# Nanobody edits against the Staphylococcus aureus PolC exonuclease domain

Target, the exonuclease domain of PolC-type DNA polymerase III from Staphylococcus aureus: YVVFDVETTGLSNQYDKIIELAAVKVHNGEIIDKFERFSNPHERLSETIINLTHITDDMLVDAPEIEEVLTEFKEWVGDAIFVAHNASFDMGFIDTGYERLGFGPSTNGVIDTLELSRTINTEYGKHGLNFLAKKYGVELTQHHRAIYDTEATAYIF

Starting nanobody (VHH), numbered sequentially along the chain: EVQLLESGGGLVQPGGSLRLSCAASGFTFPILLESWVRQAPGKGPEWVSGIRDSDGSTYYADSVKGRFTISRDNSKNTLYLQMNSLRAEDTAVYYCAKRVLGLFGGSVIYRGQGTLVTVSS

This is the structural model for those sequences.
């Protein structure tokens, strides 16, 4: 399956642009391939976006067009299941981009780890998240704790 | 057990130099972007410099171009910021940060505790 993240110029898949698409292919619990591309949005980034992503205009000026990035991504993904945190956001951008390219929306299966966390918010489910965090070296710091505790930013399971 | 530890800060005169280090450990996920961010007293954070993990490209804020150099020593898992021609406005707490792809979706920025740089006569 493919675990991915989309960074954008804003929250609207209709008006805002993808600036980075990053993913790993996971097979039998191991990362077997990586995909990472910047995409030129042809607009300046706000200071808010720079502070949230650490991506800057200079990183994007020579980056490929989103059409090329999404074409490569679609080929790279194949039939894999998408895994994303708050997947409606990321899939919104992917599907909007695919539609504009004439591919139609993706038909791949989607696992939303935020929705999964809410659905199985039991003692067992919480235990599993803590175990995976420890196993893969994810540490909670003062700045990081909110991500671990919130439905919007759980990045494990 | 991800850890980032900054060092090398201190008091320096205008025109002087310092080298900041950031020792990293415990990262097993893909690192996408490594950065230095600073926060001056009473101000918000300011992105200073970055290095893209995939190709090693380096980037700098206009305020530091030509004076600061970011680099990485992969054998020591350490990120550096060489700061030359320091000015009073460079006074801040400097943080190293790494943006990392989450194994189960999204990305996360890890940030260290910071090291104080004071540029003063």
């Amino acid at each position: 399956y493919v675990v991915f993240d989309v960074e954008t110029t804003g929250l609207s898949n209709q008006y805002d642009k993808i600036i980075e698409l990053a993913a790993v292919k996971v097979h039998n619990g191991e990362i077997i391939d990586k995909f990472e591309r910047f995409s030129n949005p042809h607009e300046r980034l706000s200071e808010t976006i720079i502070n949230l992503t650490h991506i800057t205009d200079d990183m994007l000026v020579d980056a490929p067009e989103i059409e090329e990035v999404l074409t490569e991504f679609k080929e790279w993904v194949g039939d894999a299941i998408f895994v994303a945190h708050n997947a409606s956001f990321d899939m919104g951008f992917i599907d909007t981009g695919y539609e504009r390219l004439g591919f139609g929306p993706s038909t791949n299966g989607v696992i939303d780890t935020l929705e999964l966390s809410r659905t199985i918010n039991t003692e067992y489910g919480k235990h599993g998240l803590n175990f995976l965090a420890k196993k893969y070296g994810v540490e909670l710091t003062q700045h990081h704790r909110a991500i671990y505790d919130t439905e919007a930013t759980a990045y494990i399971f | 057990e991800v850890q980032l530890l900054e060092s090398g800060g201190g008091l320096v005169q205008p025109g002087g130099s310092l080298r900041l280090s950031c020792a990293a450990s415990g990262f097993t996920f893909p690192i996408l972007l490594e950065s230095w961010v600073r926060q001056a007293p009473g101000k918000g954070p300011e992105w200073v410099s970055g290095i893209r993990d995939s190709d090693g490209s380096t980037y700098y804020a206009d305020s530091v171009k030509g004076r600061f150099t970011i680099s990485r020593d992969n054998s020591k898992n350490t990120l550096y910021l060489q700061m030359n021609s320091l000015r009073a406005e460079d006074t801040a707490v400097y943080y190293c940060a790494k943006r990392v792809l989450g194994l189960f979706g999204g990305s996360v920025i890890y940030r260290g505790q910071g090291t104080l740089v004071t540029v003063s006569s």

All structures and binding effects here were computed rather than measured, and only experiments could confirm them.

## L101F

L101F in CDR3 underperformed the starting reference in silico. Leucine had rested against target F4, D5, A23 and V24; phenylalanine left D5 and reached V3 and A22. The binder shifted, and its G106 lost a backbone hydrogen bond to target F4, suggesting that the ring was hard to accommodate.

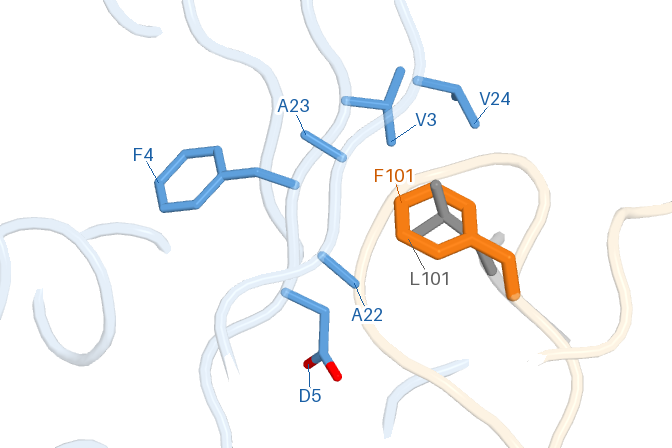
L101F near target F4, A23 and V24, with the old side chain gray, the new one orange and target residues blue. Only one of the repeated predictions is pictured each time, with dashes for its possible hydrogen bonds; the text follows the consensus of the predictions, so the two can differ.

## G26T and G102V

Pairing G26T in CDR1 with G102V in CDR3 left predicted affinity about the same, and neither was kept. Position 26 made no lasting target contact with either residue. Glycine 102 had grazed target V3, and valine only grazed V3 and F131 in a shifted pose.

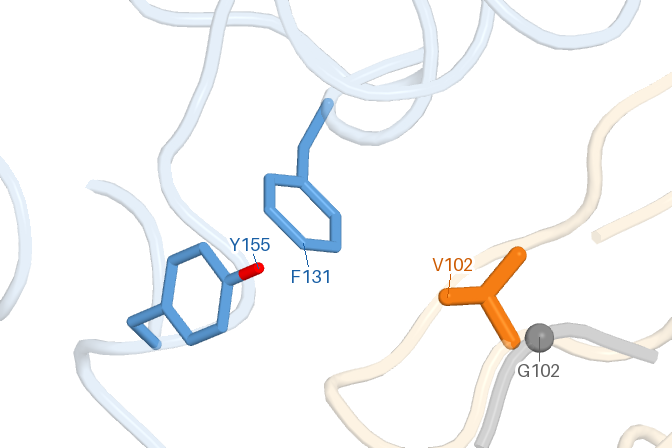
G102V with target F131 and Y155.

## S107K

Predicted affinity fell with S107K in CDR3. Serine had hydrogen-bonded to target D5 and E7, whereas lysine formed salt bridges with D5 and E20. Binder R99 lost its own bridge to D5, so the two positive side chains may have competed for one acidic patch.

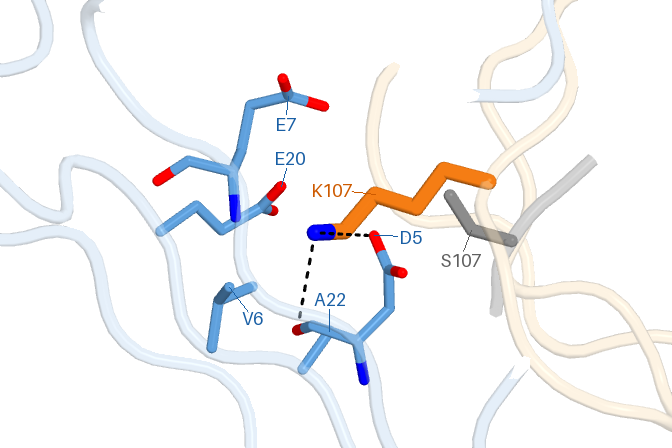
S107K beside target D5, E7 and E20.

## G105R

G105R in CDR3 was expected to make little difference and was dropped. Glycine had only brushed the target, while arginine formed a salt bridge with target E139 and a hydrogen bond with H143. The pose moved, and binder R99 and S107 lost their polar links to target D5, perhaps cancelling the gain.

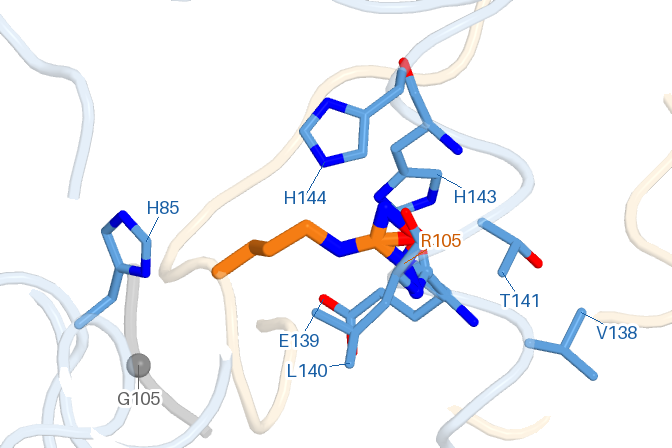
G105R near target E139, L140 and H143, with the old binder overlaid on the new pose.

## S54K and G105L

The variant combining S54K in CDR2 with G105L slightly outperformed the reference in silico and replaced it. Serine 54 had hydrogen-bonded to target E36; lysine bonded to that residue's backbone but sat near the like charge of target R37. In a shifted pose, leucine 105 replaced glycine's faint contacts with packing against target E139 and H143 and a backbone hydrogen bond to E139. Neither edit could be credited alone.

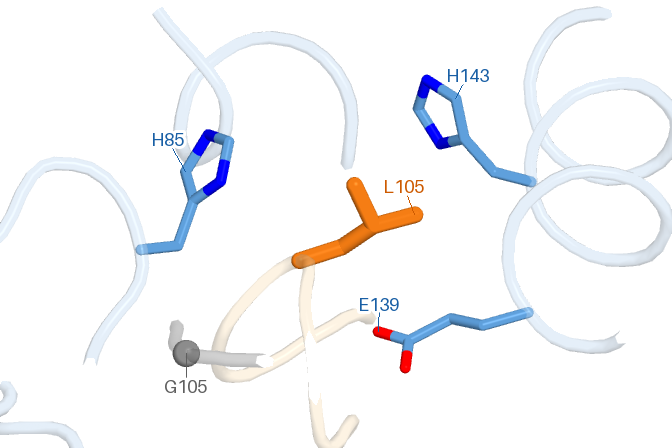
G105L near target H85, E139 and H143, with the old binder overlaid on the new pose.

## S107I

Predicted affinity rose with S107I, which was carried forward. In the updated reference, serine had hydrogen-bonded to target E7. Isoleucine gave that up, but lay against target D5 and bonded to it through the backbone. Despite the acidic surroundings, an uncharged, branched side chain apparently fitted better than serine or lysine.

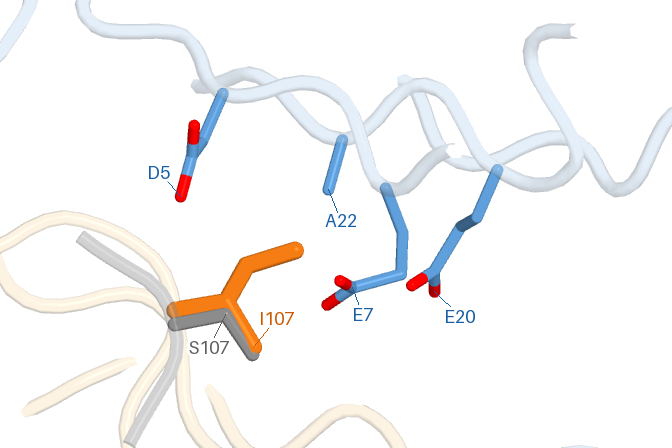
S107I beside target D5, E7 and E20.

## L101Y and G106N

Together, L101Y and G106N in CDR3 were expected to hurt binding severely. Leucine had packed against target A22, A23 and V24, and glycine had lightly touched D5 and H85. The variant could not be placed reliably on the target, leaving no new contacts to interpret. Crowding at 101 would agree with L101F, but G106N could also have been responsible.

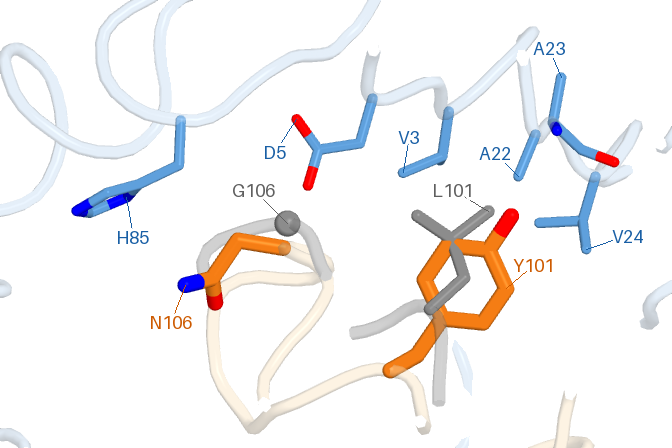
L101Y and G106N with target D5, A22, A23, V24 and H85.

## L105R

L105R performed on a par with the reference in silico, so leucine stayed. It had touched target E139, H143 and I156; arginine instead reached I147 and T150 and formed a salt bridge with E151. As with G105R, a new charge pair here brought no clear advantage.

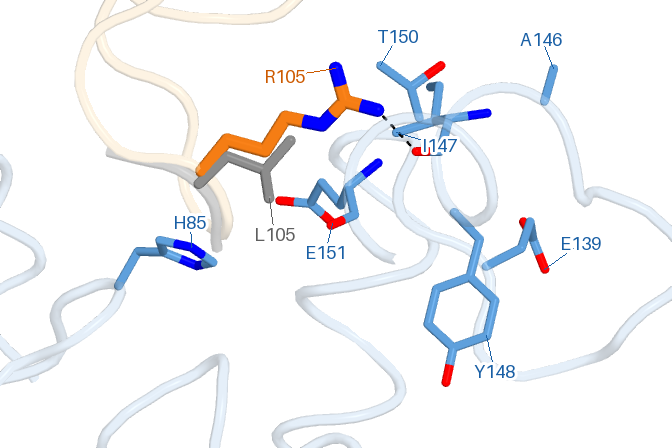
L105R with target E139, I147, T150 and E151.

## L103H

Predicted affinity probably fell with L103H in CDR3, and the edit was set aside. Leucine had contacted target V3 and K135, with a backbone hydrogen bond to E139. As the pose shifted, histidine bonded to target T113 and F157 instead, and binder F104 left target Y136. A polar ring may have been a poorer match for the surface leucine covered.

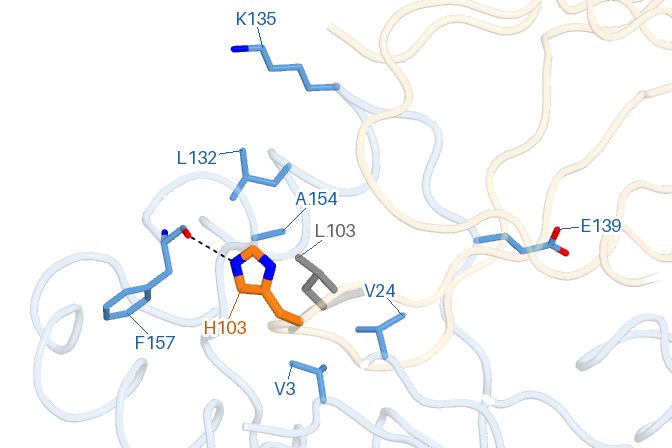
L103H with target V3, K135, E139 and F157.

## F104D

F104D in CDR3 left predicted affinity essentially unchanged and was not adopted. Aspartate kept backbone hydrogen bonds to target H85 and T113 but lost the one to E139, along with phenylalanine's packing against T113, L116, I120, L132 and Y136. In the shifted pose, binder E1 picked up target L132 and Y136, which may have compensated.

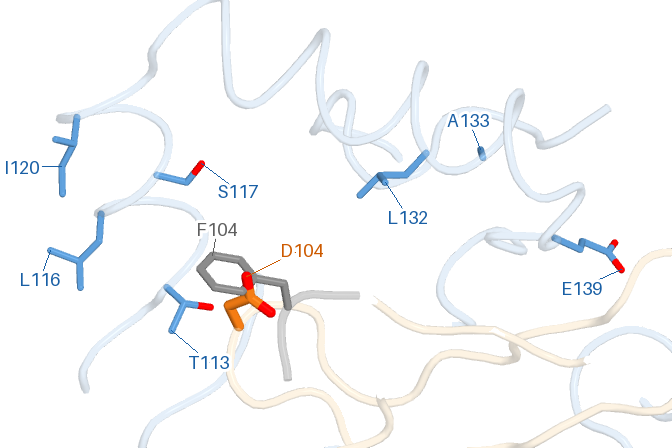
F104D near target T113, L116, I120 and L132.

## G102D and L105G

The G102D and L105G variant roughly matched the reference in silico and did not replace it. Returning 105 to glycine removed leucine's contacts with target E139, H143 and I156. Aspartate 102, where glycine had made only glancing contact, hydrogen-bonded to target H143. The edits may have offset each other, or each may have mattered little.

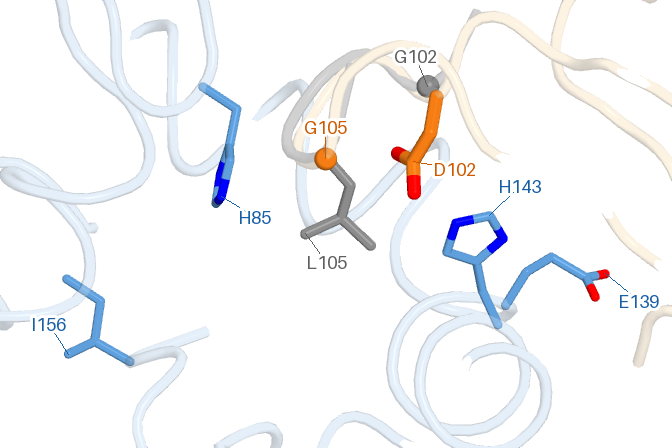
G102D and L105G with target E139, H143 and I156.

## I107K

I107K was expected to hurt binding. Lysine gained a salt bridge with target E7 but lost isoleucine's backbone hydrogen bond to D5, and binder P30 came away from target V24, I31 and K34. Lysine had now trailed both serine and isoleucine here, suggesting that complementary charge was not enough.

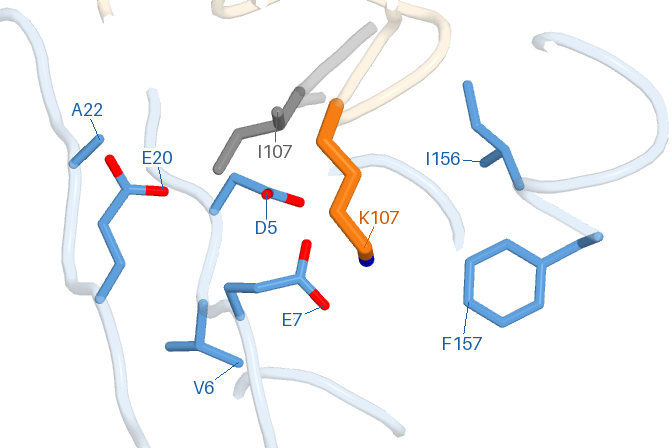
I107K beside target D5, E7 and E20.

## P30Q

With P30Q in CDR1, predicted affinity rose slightly, and the variant became the reference. Proline had rested on target V24, I31 and K34. Glutamine kept V24 and K34 and added a hydrogen bond to K34. That bond, which proline's side chain cannot form, plausibly explained the small gain.

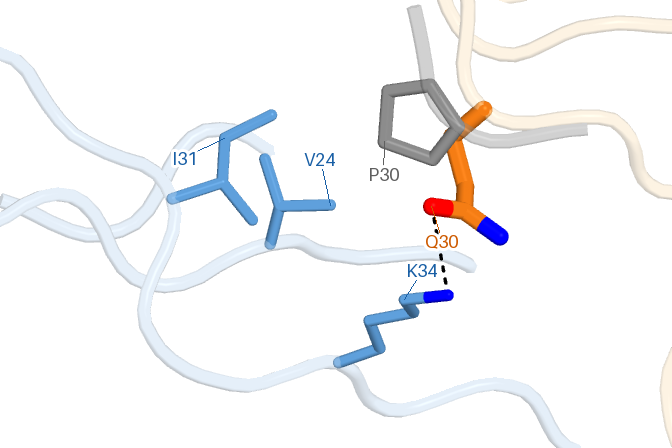
P30Q beside target V24, I31 and K34.

## L32R

L32R in CDR1 underperformed in silico. Leucine had covered target A22, while arginine found no stable partner, and neighbouring binder L33 lost contact with target H54. The small nonpolar alanine probably suited leucine better than a long, charged side chain.

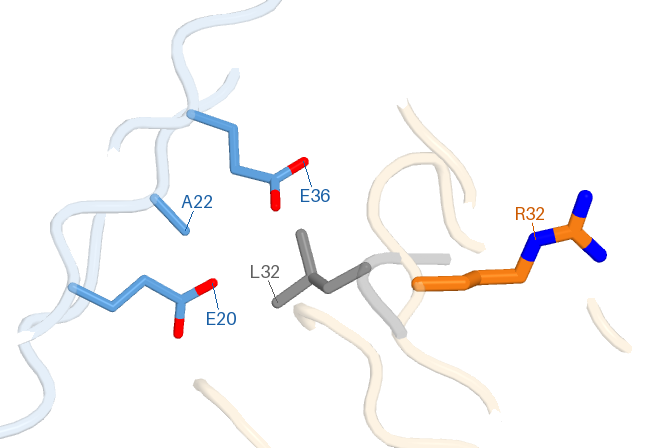
L32R with target E20, A22 and E36.

## I109V

Predicted affinity held about steady with I109V in CDR3, and isoleucine was retained. It had packed against target T53 and H54. In a shifted pose, the shorter valine kept H54, reached Y155 and made a backbone hydrogen bond with A152. Losses elsewhere, including binder S35's packing against target H54, may have balanced these gains.

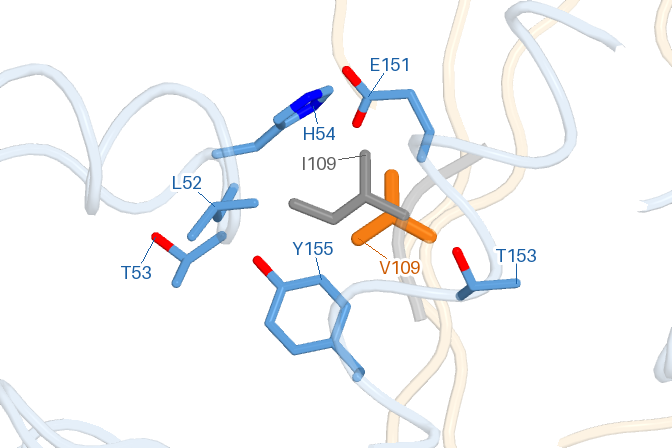
I109V near target T53, H54 and Y155.

## R99K

R99K in CDR3 was expected to help binding and joined the reference. Lysine preserved arginine's salt bridges with target E7 and E20 and its hydrogen bond to the T53 backbone, while shedding packing against T53 and I55. Those local contacts did not explain the gain. The slimmer side chain may have let CDR1 settle, since binder F27 reached target Y136 and binder F29 reached target V24 and I31.

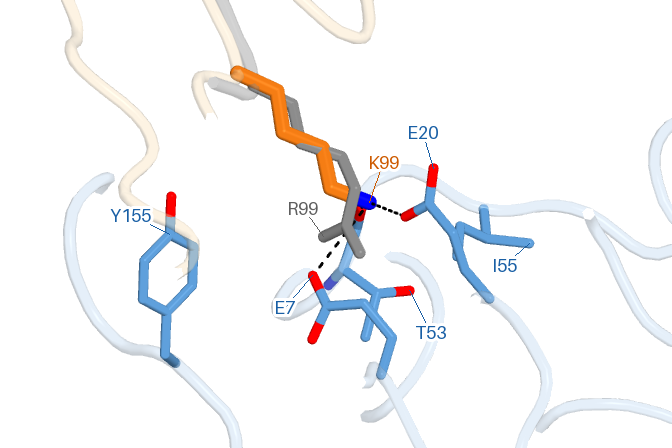
R99K among target E7, E20, T53 and I55.

## R52K and V100Y

Predicted affinity fell slightly when R52K in CDR2 was combined with V100Y in CDR3. Lysine stayed against target F38 but lost arginine's salt bridge with E36. Tyrosine reached target A146, where valine had no regular partner. The pose shifted, undoing the recent gains of binder F27 and F29. The lost bridge was a possible cause, though the edits were not separated.

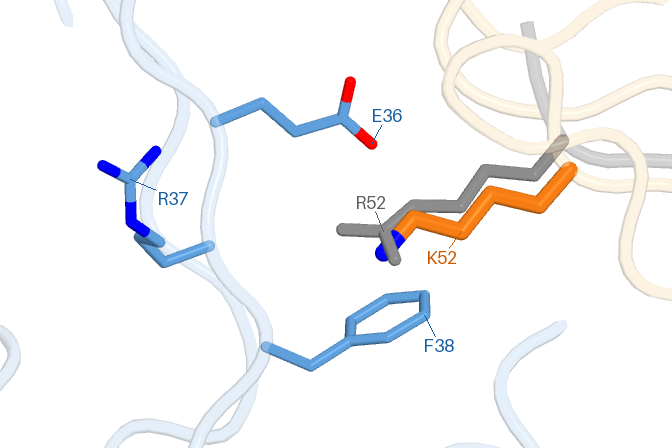
R52K beside target E36, R37 and F38.

## Y59V

Y59V in CDR2 underperformed the reference in silico. Tyrosine had spanned target D58 and M59, but valine reached only M59. Binder S35 and W47 also lost packing against target H54 and I50, respectively. Valine was probably too small to cover this surface.

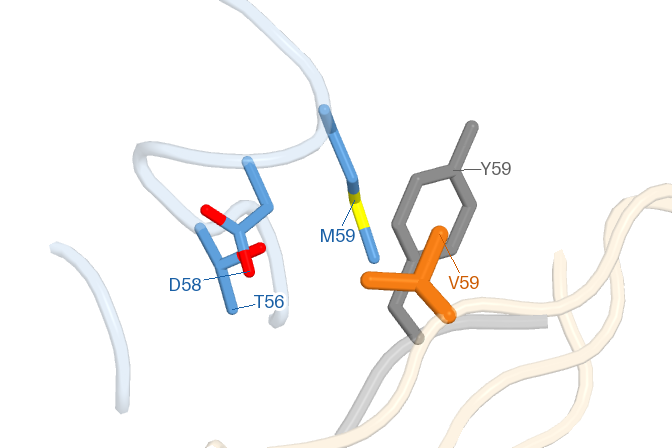
Y59V near target T56, D58 and M59.

## L105G and I107S

Restoring two starting residues through L105G and I107S lowered predicted affinity. The pose shifted, and glycine traded leucine's packing against target H143 for faint contacts. Serine hydrogen-bonded to target D5 and E7 but lacked isoleucine's packing against them. The earlier result for S107I alone pointed to position 107 as a likely contributor.

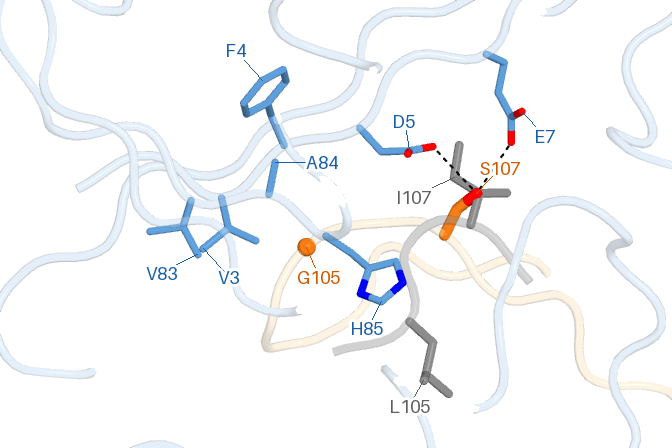
L105G and I107S with target F4, D5, E7 and H85.

## P30Q, S54K, R99K, G105L and S107I combined

The best design overall was the reference established by R99K. It carried these five edits, had a confidently predicted interface and far outperformed the start in silico.

Final sequence: EVQLLESGGGLVQPGGSLRLSCAASGFTFQILLESWVRQAPGKGPEWVSGIRDKDGSTYYADSVKGRFTISRDNSKNTLYLQMNSLRAEDTAVYYCAKKVLGLFLGIVIYRGQGTLVTVSS

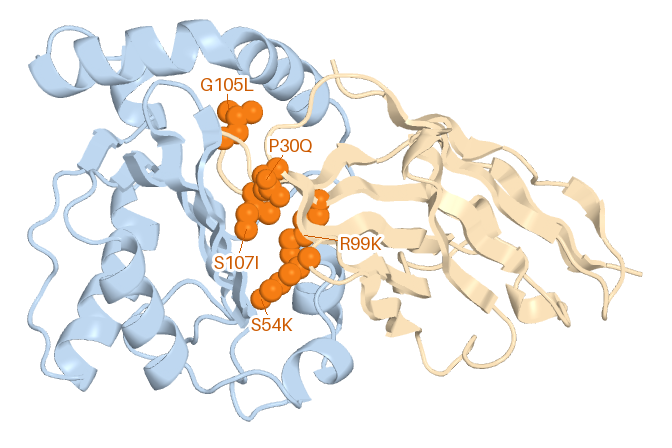
The final complex, with the target pale blue, the binder pale orange and side chains that differ from the start as orange spheres.

## What the predictions favored

At the target's acidic D5, E7 and E20 patch, the predictions favored lysine at binder position 99 to supply the charge and isoleucine at 107 to supply packing. On the nearby strands, they favored leucine at binder 32 and 101 against target A22 and, slightly, a hydrogen-bonding glutamine at 30 beside target K34. Leucine was probably preferable to histidine at binder 103.

The binder's aromatic Y59 suited target D58 and M59, and its R52 appeared worth keeping for the bridge to target E36. Binder L33, S35 and W47 surrounded target H54, though they were never edited. Binder positions 26, 102, 104, 105 and 109 tolerated substitution, in some cases tested only in pairs.

The predictions argued against lysine at 107, arginine at 32, aromatic bulk at 101 and shrinking 59 to valine. Added salt bridges at 105 and 107 never raised predicted affinity, so a new charge pair had to be weighed against the contacts lost with it.